Substitutions in a minibinder against a CBS domain-containing protein

The target was a CBS domain-containing protein from Paraburkholderia sediminicola.

Target sequence: MNASRYAPAGVGISHDPLVQPLRSVTHLCLASLLEEAQMLTYARSFGELTCGDVMSRPAICIPTKTSLKTARDILLRHRIKALPVTDGSKQVIGIVTWADVYGREETVRATEACSSRPDPWTVSSQETLVDSLMTERPETVEARTLLMTIVPMFAKHGHHHIPVVDSHGQLVGMMTQADVISGLYHHSQAFA

Starting binder sequence: MDEETRRRLERLIAEQKSILKDTHKEAEAKGVATPEVERAFRFFLMFLEVLRQDSDDVPPEKKLEILERMIAAYYAKHPEKRPQ

Predicted structure:
């Protein structure tokens, strides 16, 4: 499976965001830069990066009461691992992940194999709504939030996908581990 | 991820942490450990913790490659600091 989250949707040519950075990674090592005059400029500029500078765009989302089947199809079509669930005002009310969608399907299949009669979960996978599986009220970050302040969410709290919102709380993007890595790499190239 | 890959990842993270620690000491000695530089060191330590976490969109092999290249770039610029 191609990890489509490496390439921002709608940003020209779609590429694995980690491929190009890995081929020119000499400046990812902050340590090799800190001993030179450029390091102070790099550290200051790095401290100004925002979530909006590095996030995946556009944010592909689904409304409430979307079926599990539809959510799965969207995840597959766009090759992404998580879908924010929004209300009619584009406010984020939940998040459903690949693991939520496929873990439930695998559990239903395993249960069916052990049962002589249809399990309601098997029959209802098309009718099951994301609302019943989603993580409610997920942590979000604003696009103007400094990247440096949100990194602990990925490191300490095990977050894999963080919705990015504007100042009105409306969804504008997504942050993933790949986005953090890619954003750091692209920023470091400005000092090559 | 399999056990060998995890062991290798941990080893490379530990080496990169050692490099950051040495570089931080040098920044202090040279008088360039400003608040901005201190924040950058803390950020990169946290970035290494991000690489340690499981991920559904960054294959472990890519994490190993990133770390290996960072370490290689450091010793290319500081060959006198290579371990024996």
């Amino acid at each position: 499976m191609n990890a489509s989250r490496y390439a921002p949707a709608g940003v020209g040519i779609s590429h694995d965001p980690l491929v190009q950075p890995l081929r020119s990674v000499t400046h990812l090592c902050l340590a090799s830069l800190l001993e030179e005059a450029q390091m102070l400029t790099y550290a200051r500029s790095f401290g100004e990066l925002t979530c909006g500078d590095v996030m995946s765009r556009p944010a592909i989302c689904i409304p409430t009461k979307t079926s599990l089947k539809t959510a799965r199809d969207i995840l597959l079509r766009h090759r992404i691992k998580a879908l924010p669930v929004t209300d009619g005002s584009k406010q984020v009310i939940g998040i459903v992940t690949w693991a939520d969608v496929y873990g439930r399907e695998e559990t239903v299949r395993a249960t069916e194999a052990c049962s002589s009669r249809p399990d309601p979960w098997t029959v209802s996978s098309q009718e099951t709504l994301v609302d019943s599986l989603m993580t409610e009220r997920p942590e979000t970050v604003e696009a103007r939030t400094l990247l440096m302040t949100i990194v602990p969410m990925f490191a300490k709290h095990g977050h894999h996908h963080i919705p990015v919102v504007d100042s009105h709380g409306q969804l504008v993007g997504m942050m993933t581990q790949a986005d953090v890595i890619s954003g750091l790499y692209h920023h470091s190239q400005a000092f090559a | 991820m399999d056990e060998e890959t995890r062991r290798r990842l941990e080893r490379l993270i530990a080496e990169q942490k050692s490099i950051l620690k040495d570089t931080h000491k040098e920044a202090e000695a040279k008088g360039v450990a400003t608040p901005e530089v201190e924040r950058a060191f803390r950020f990169f330590l946290m970035f290494l913790e991000v690489l340690r976490q499981d991920s559904d969109d960054v294959p472990p092999e890519k994490k190993l490659e990133i770390l290996e290249r960072m370490i290689a770039a450091y010793y290319a610029k500081h060959p006198e600091k290579r371990p024996q």

All structures and binding effects described here were predicted by computation, and none was measured.

1. As a result of E26D, K77E and K81S in the binder, predicted affinity fell sharply. E26 had sat near the like-charged target E35, K77 had grazed target H27, S32 and E36, and K81 had lacked a steady partner. The variant could not be placed reliably, so repulsion between E77 and target E36 remained only a possibility.

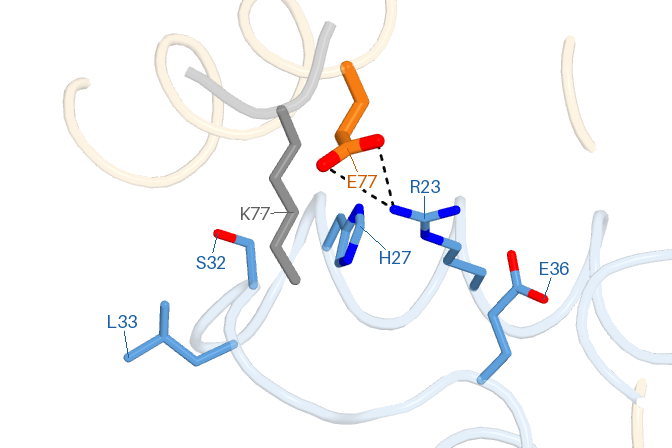
K77E with target H27, S32 and E36, showing the old side chain in gray, the new in orange and target residues in blue. Each close-up shows one of several predicted models, with close polar atoms joined by dashes; the discussion ignores those that don't recur across predictions.

2. Introducing F44K and M46L into helix 2 raised predicted binding, and this design became the current lead. Position 44 kept target Y42 but left L30, while position 46 narrowed its packing from target V151, P152, A155 and K156 to P152. The binder shifted, bringing its F47 against target Y185 and its V50 against target I181. That hydrophobic packing may have outweighed lost contacts with target Q177.

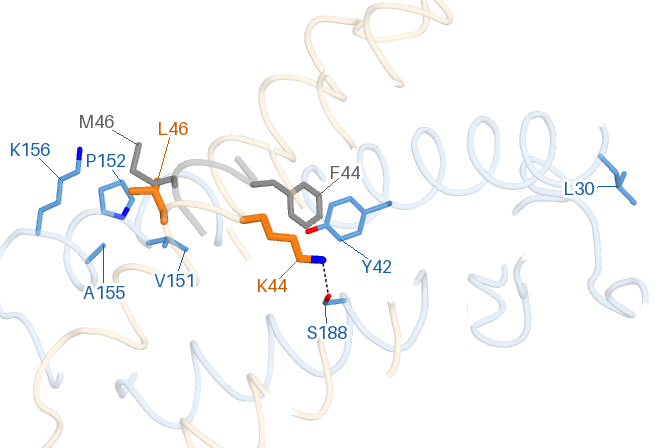
F44K and M46L with target L30, Y42, V151 and P152.

3. With T34S, E49R and M70Q, the complex was predicted to form less readily than the current lead's. Positions 34 and 49 kept their contacts, but Q70 only brushed target Y185, where methionine had packed. Binder F47 also lost Y185, suggesting that a polar amide suited this aromatic patch poorly.

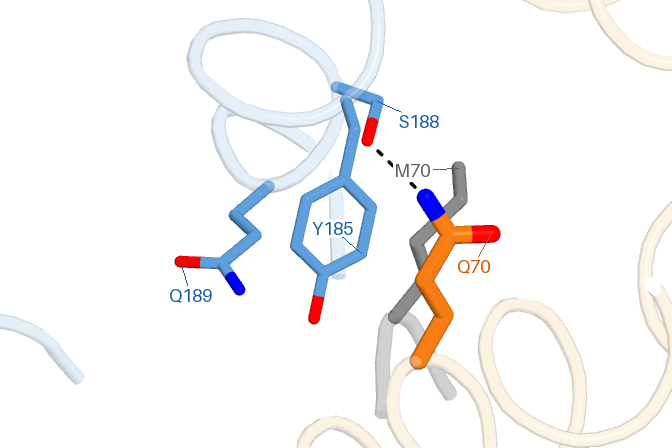
M70Q with target Y185, S188 and Q189.

4. Modelled binding, given T23K and A76E, stayed about level, and neither was kept. T23 had grazed target M39, whereas K23 lay against target F191 and hydrogen-bonded to its backbone. Position 76 had no steady partner either way. The added contacts brought no evident benefit.

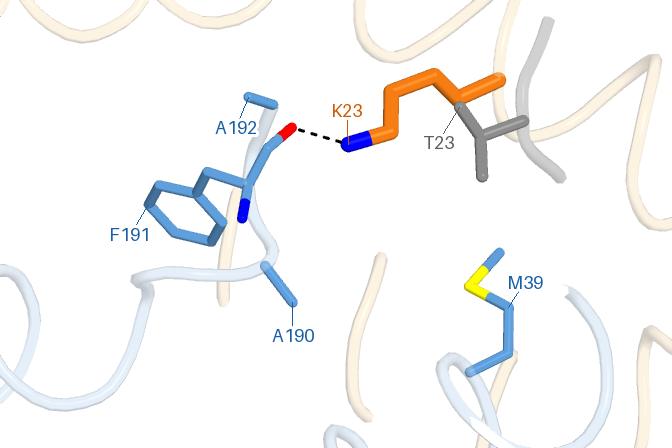
T23K with target M39 and F191.

5. A27F, V37E and K77E caused a large decrease in predicted affinity, leaving no dependable binding geometry. A27 had rested on target M39, V37 had skimmed target M39, L40 and A43, and K77 had made only light contacts. Bulk or charge beside that nonpolar patch may have been hard to accommodate.

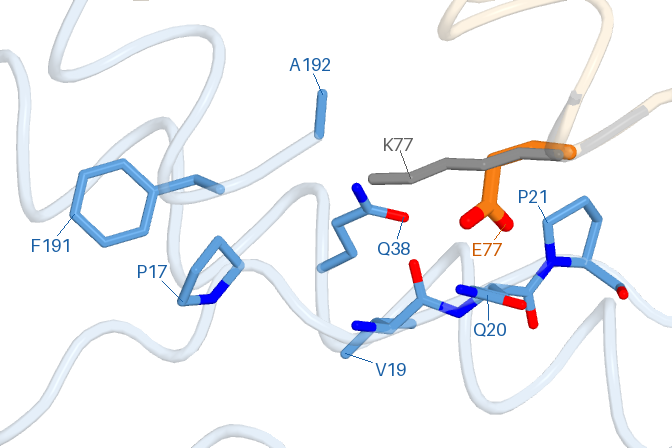
K77E, overlaid on the earlier pose, with target Q38, F191 and A192.

6. Introducing F43L and V50Y greatly lowered expected binding. F43 had packed against target M148 and V151, and V50 against target F154, A155 and I181. The variant's placement was uncertain, but tyrosine plausibly overfilled the space that valine had occupied.

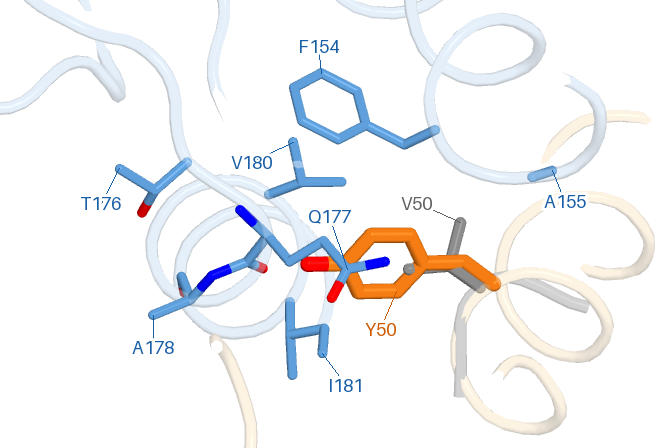
V50Y, overlaid on the earlier pose, with target F154, A155 and I181.

7. When the binder underwent D54N and M70S, the modelled complex formed less readily. The pose shifted and loop residue 54 gained a backbone hydrogen bond to target Q177, but position 70 lost target Y185. As in round 3, a polar side chain seemed a poor replacement for methionine.

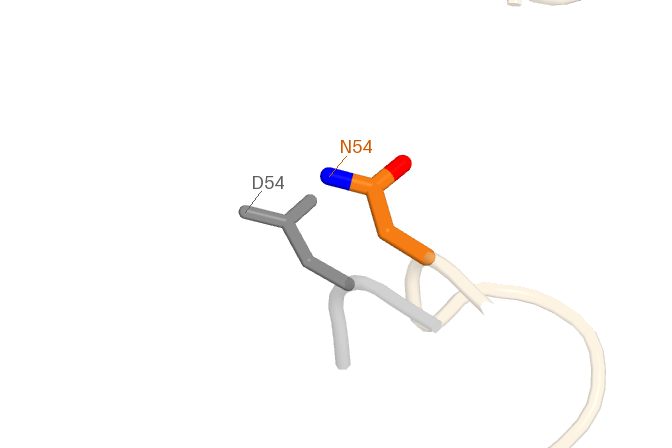
Close-up of D54N in the binder.

8. Predicted binding, given F47Y and K63E, dropped steeply, and no trustworthy pose emerged. F47 had nestled against target I181, L184 and Y185, while K63 had only grazed I181. Burying a hydroxyl in that hydrophobic patch could have been costly, although the charge reversal was not tested separately.

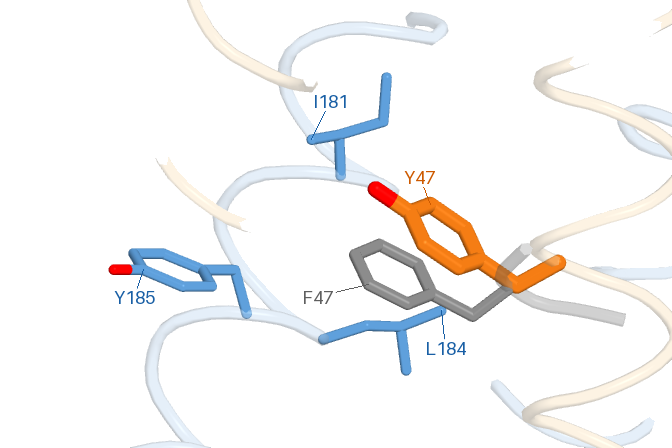
F47Y, overlaid on the earlier pose, with target I181, L184 and Y185.

9. As a result of R69N and M70L in helix 3, computed affinity increased, and both joined the current lead. R69 had scarcely reached target Y185, but N69 hydrogen-bonded to it, while L70 preserved the packing on that residue. The pair appeared to suit both the polar and nonpolar character of tyrosine.

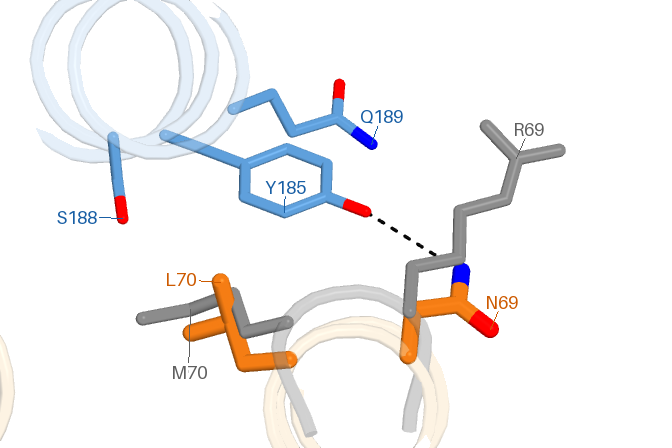
R69N and M70L with target Y185, S188 and Q189.

10. Introducing E36K, L46K and E49L lowered predicted binding severely, leaving the pose unresolved. Binder E36 had formed a salt bridge with target R44, L46 had covered target V151 and P152, and E49 had brushed target A155. The lysines probably set like charges together at one site and put charge on a nonpolar surface at the other.

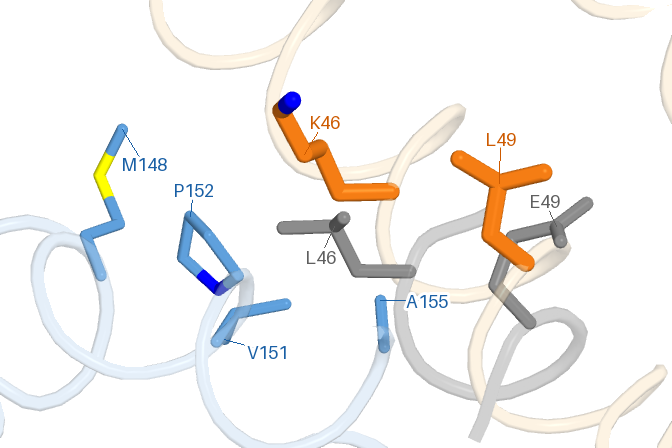
L46K and E49L with target V151, P152 and A155.

11. With F43Y, V58L and K63R, the complex was expected to form far less readily. Position 43 lost target L147 and position 58 lost target A178, although R63 gained a hydrogen bond to target Q177. Binder D56 also left target K81 and H161, so a disturbed loop may have contributed.

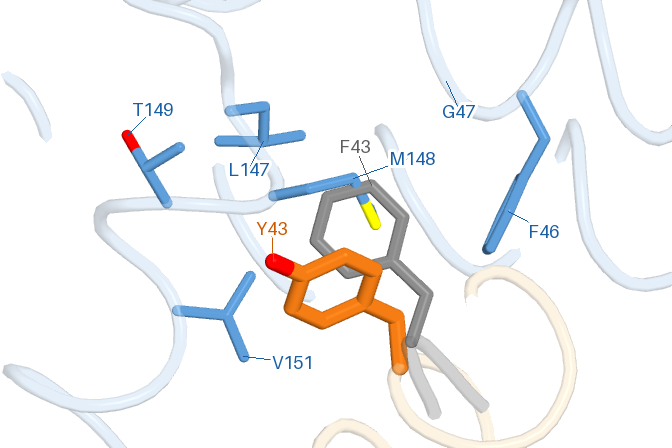
F43Y with target F46, L147 and M148.

12. Modelled binding, given F43A and K44D, dropped. A43 kept target F46 but lost L147 and M148, and position 44 traded packing on target Y42 for a hydrogen bond to the target L30 backbone. The shorter side chains may have encouraged the accompanying shift, which took binder F47 off target Y185.

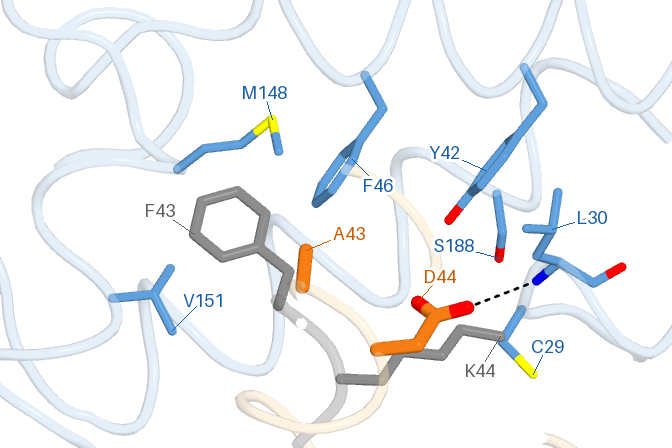
F43A and K44D with target L30, Y42, F46 and M148.

13. Following D56Y, I66M and K77I, predicted affinity decreased greatly. Y56 contacted target K81 and H160 but lacked aspartate's hydrogen bond to H161. M66 added target I181, and I77 loosened from target A192. Binder Q53 and D57 lost hydrogen bonds to target A155, T176 and A178, suggesting that extra packing could not replace the loop's polar network.

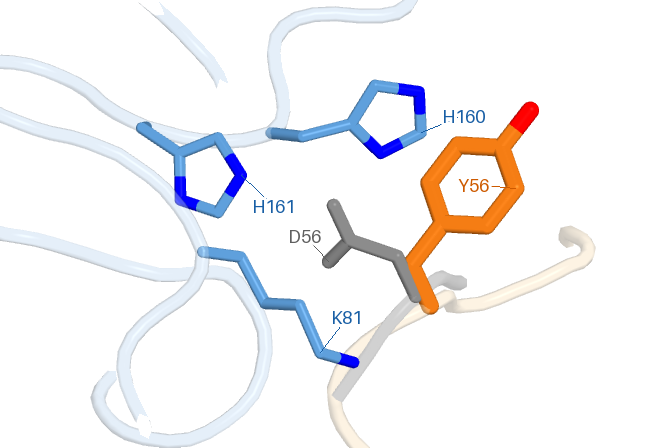
D56Y with target K81, H160 and H161.

14. Introducing T34F, E36W and I66L sharply lowered computed binding. F34 settled onto target L40 and L66 retained target Y185. W36 lay against target A43 and R44 but could not form glutamate's salt bridge, and binder K44 left target Y42. Either loss may have mattered.

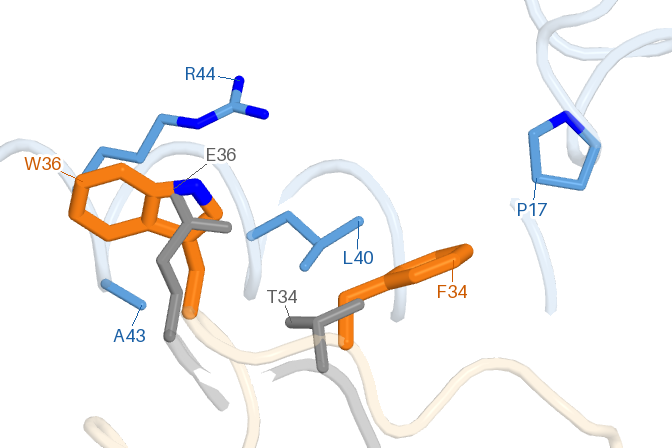
T34F and E36W with target L40, A43 and R44.

15. When helix 2 received R39Y, A40V and E49W, the complex was predicted to form much less readily. R39 had leaned on target M148, A40 on target Y42 and A43, and E49 lightly on target A155. Crowding was plausible, but there was no reliable pose to confirm it.

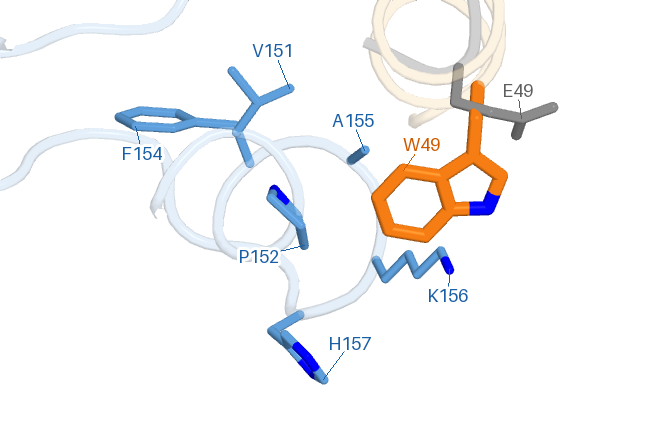
E49W, overlaid on the earlier pose, with target P152, A155 and K156.

16. Expected binding, given E36D and L70W, fell. D36 kept the salt bridge to target R44 but no longer packed against it, and W70 only skimmed target Y185 and S188. Aspartate may have been too short, or tryptophan too bulky to sit where leucine had.

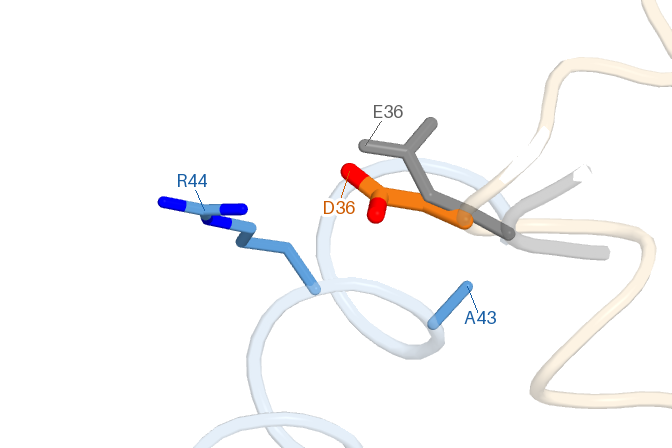
E36D with target A43 and R44.

17. As a result of Q16M, E26R and F43K, predicted affinity increased greatly, and all three entered the current lead. Position 16, previously without a steady partner, now packed against target F191, while position 26 still had none. K43 lost target L147 but retained F46 and M148, presumably through its aliphatic stem. Binder L20 gained target F191 and A192, and binder T23 gained target Y42. Recruiting helix 1 may explain the gain, though no substitution was isolated.

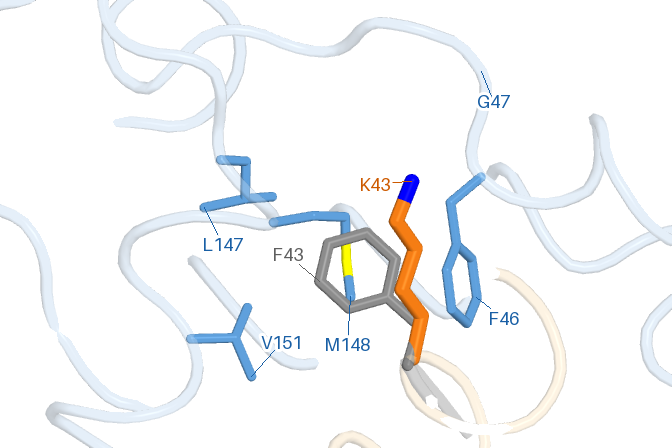
F43K with target F46, L147 and M148.

The round 17 design was the best overall, with far stronger predicted binding than the start and a confidently modelled interface. It carried Q16M, E26R, F43K, F44K, M46L, R69N and M70L.

Final binder sequence: MDEETRRRLERLIAEMKSILKDTHKRAEAKGVATPEVERAFRKKLLFLEVLRQDSDDVPPEKKLEILENLIAAYYAKHPEKRPQ

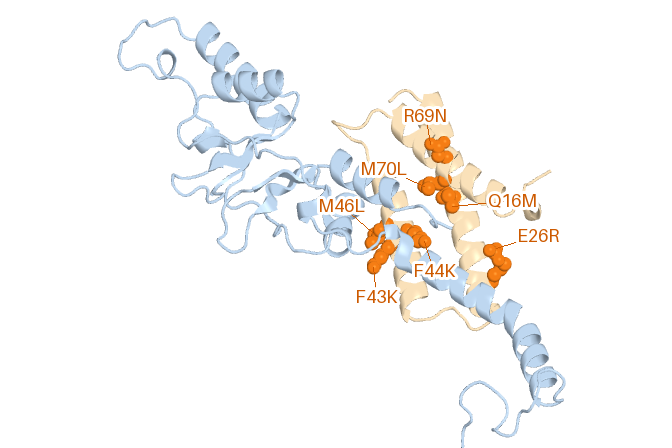
The final complex, with the target pale blue, the binder pale orange and side chains that differ from the start as orange spheres.

The predictions favored a hydrophobic center on helix 2: phenylalanine at 47 against target I181, L184 and Y185, a compact valine at 50 against target F154 and A155, and leucine at 46 on target P152. Long lysines suited binder positions 43 and 44, both packing against target F46, with K44 also hydrogen-bonding to the target backbone at Y42, A190 and F191.

Around that center, they favored nonpolar side chains at binder 16 and 20 against target F191, and a hydrogen-bonding residue at 69 beside a medium-sized aliphatic one at 70 for target Y185. The best design also kept polar loop residues Q53, D56 and D57, bonded to target A155, H161 and T176, respectively.

Because substitutions were always combined, the cautions are inferences. The predictions disfavored polar or very bulky residues at binder 70, tyrosine at 47, 50 or 56, lysine at 46, and added bulk or charge facing target M39. Every variant that replaced binder E36 also fared worse, although its salt bridge to target R44 was absent from the final model.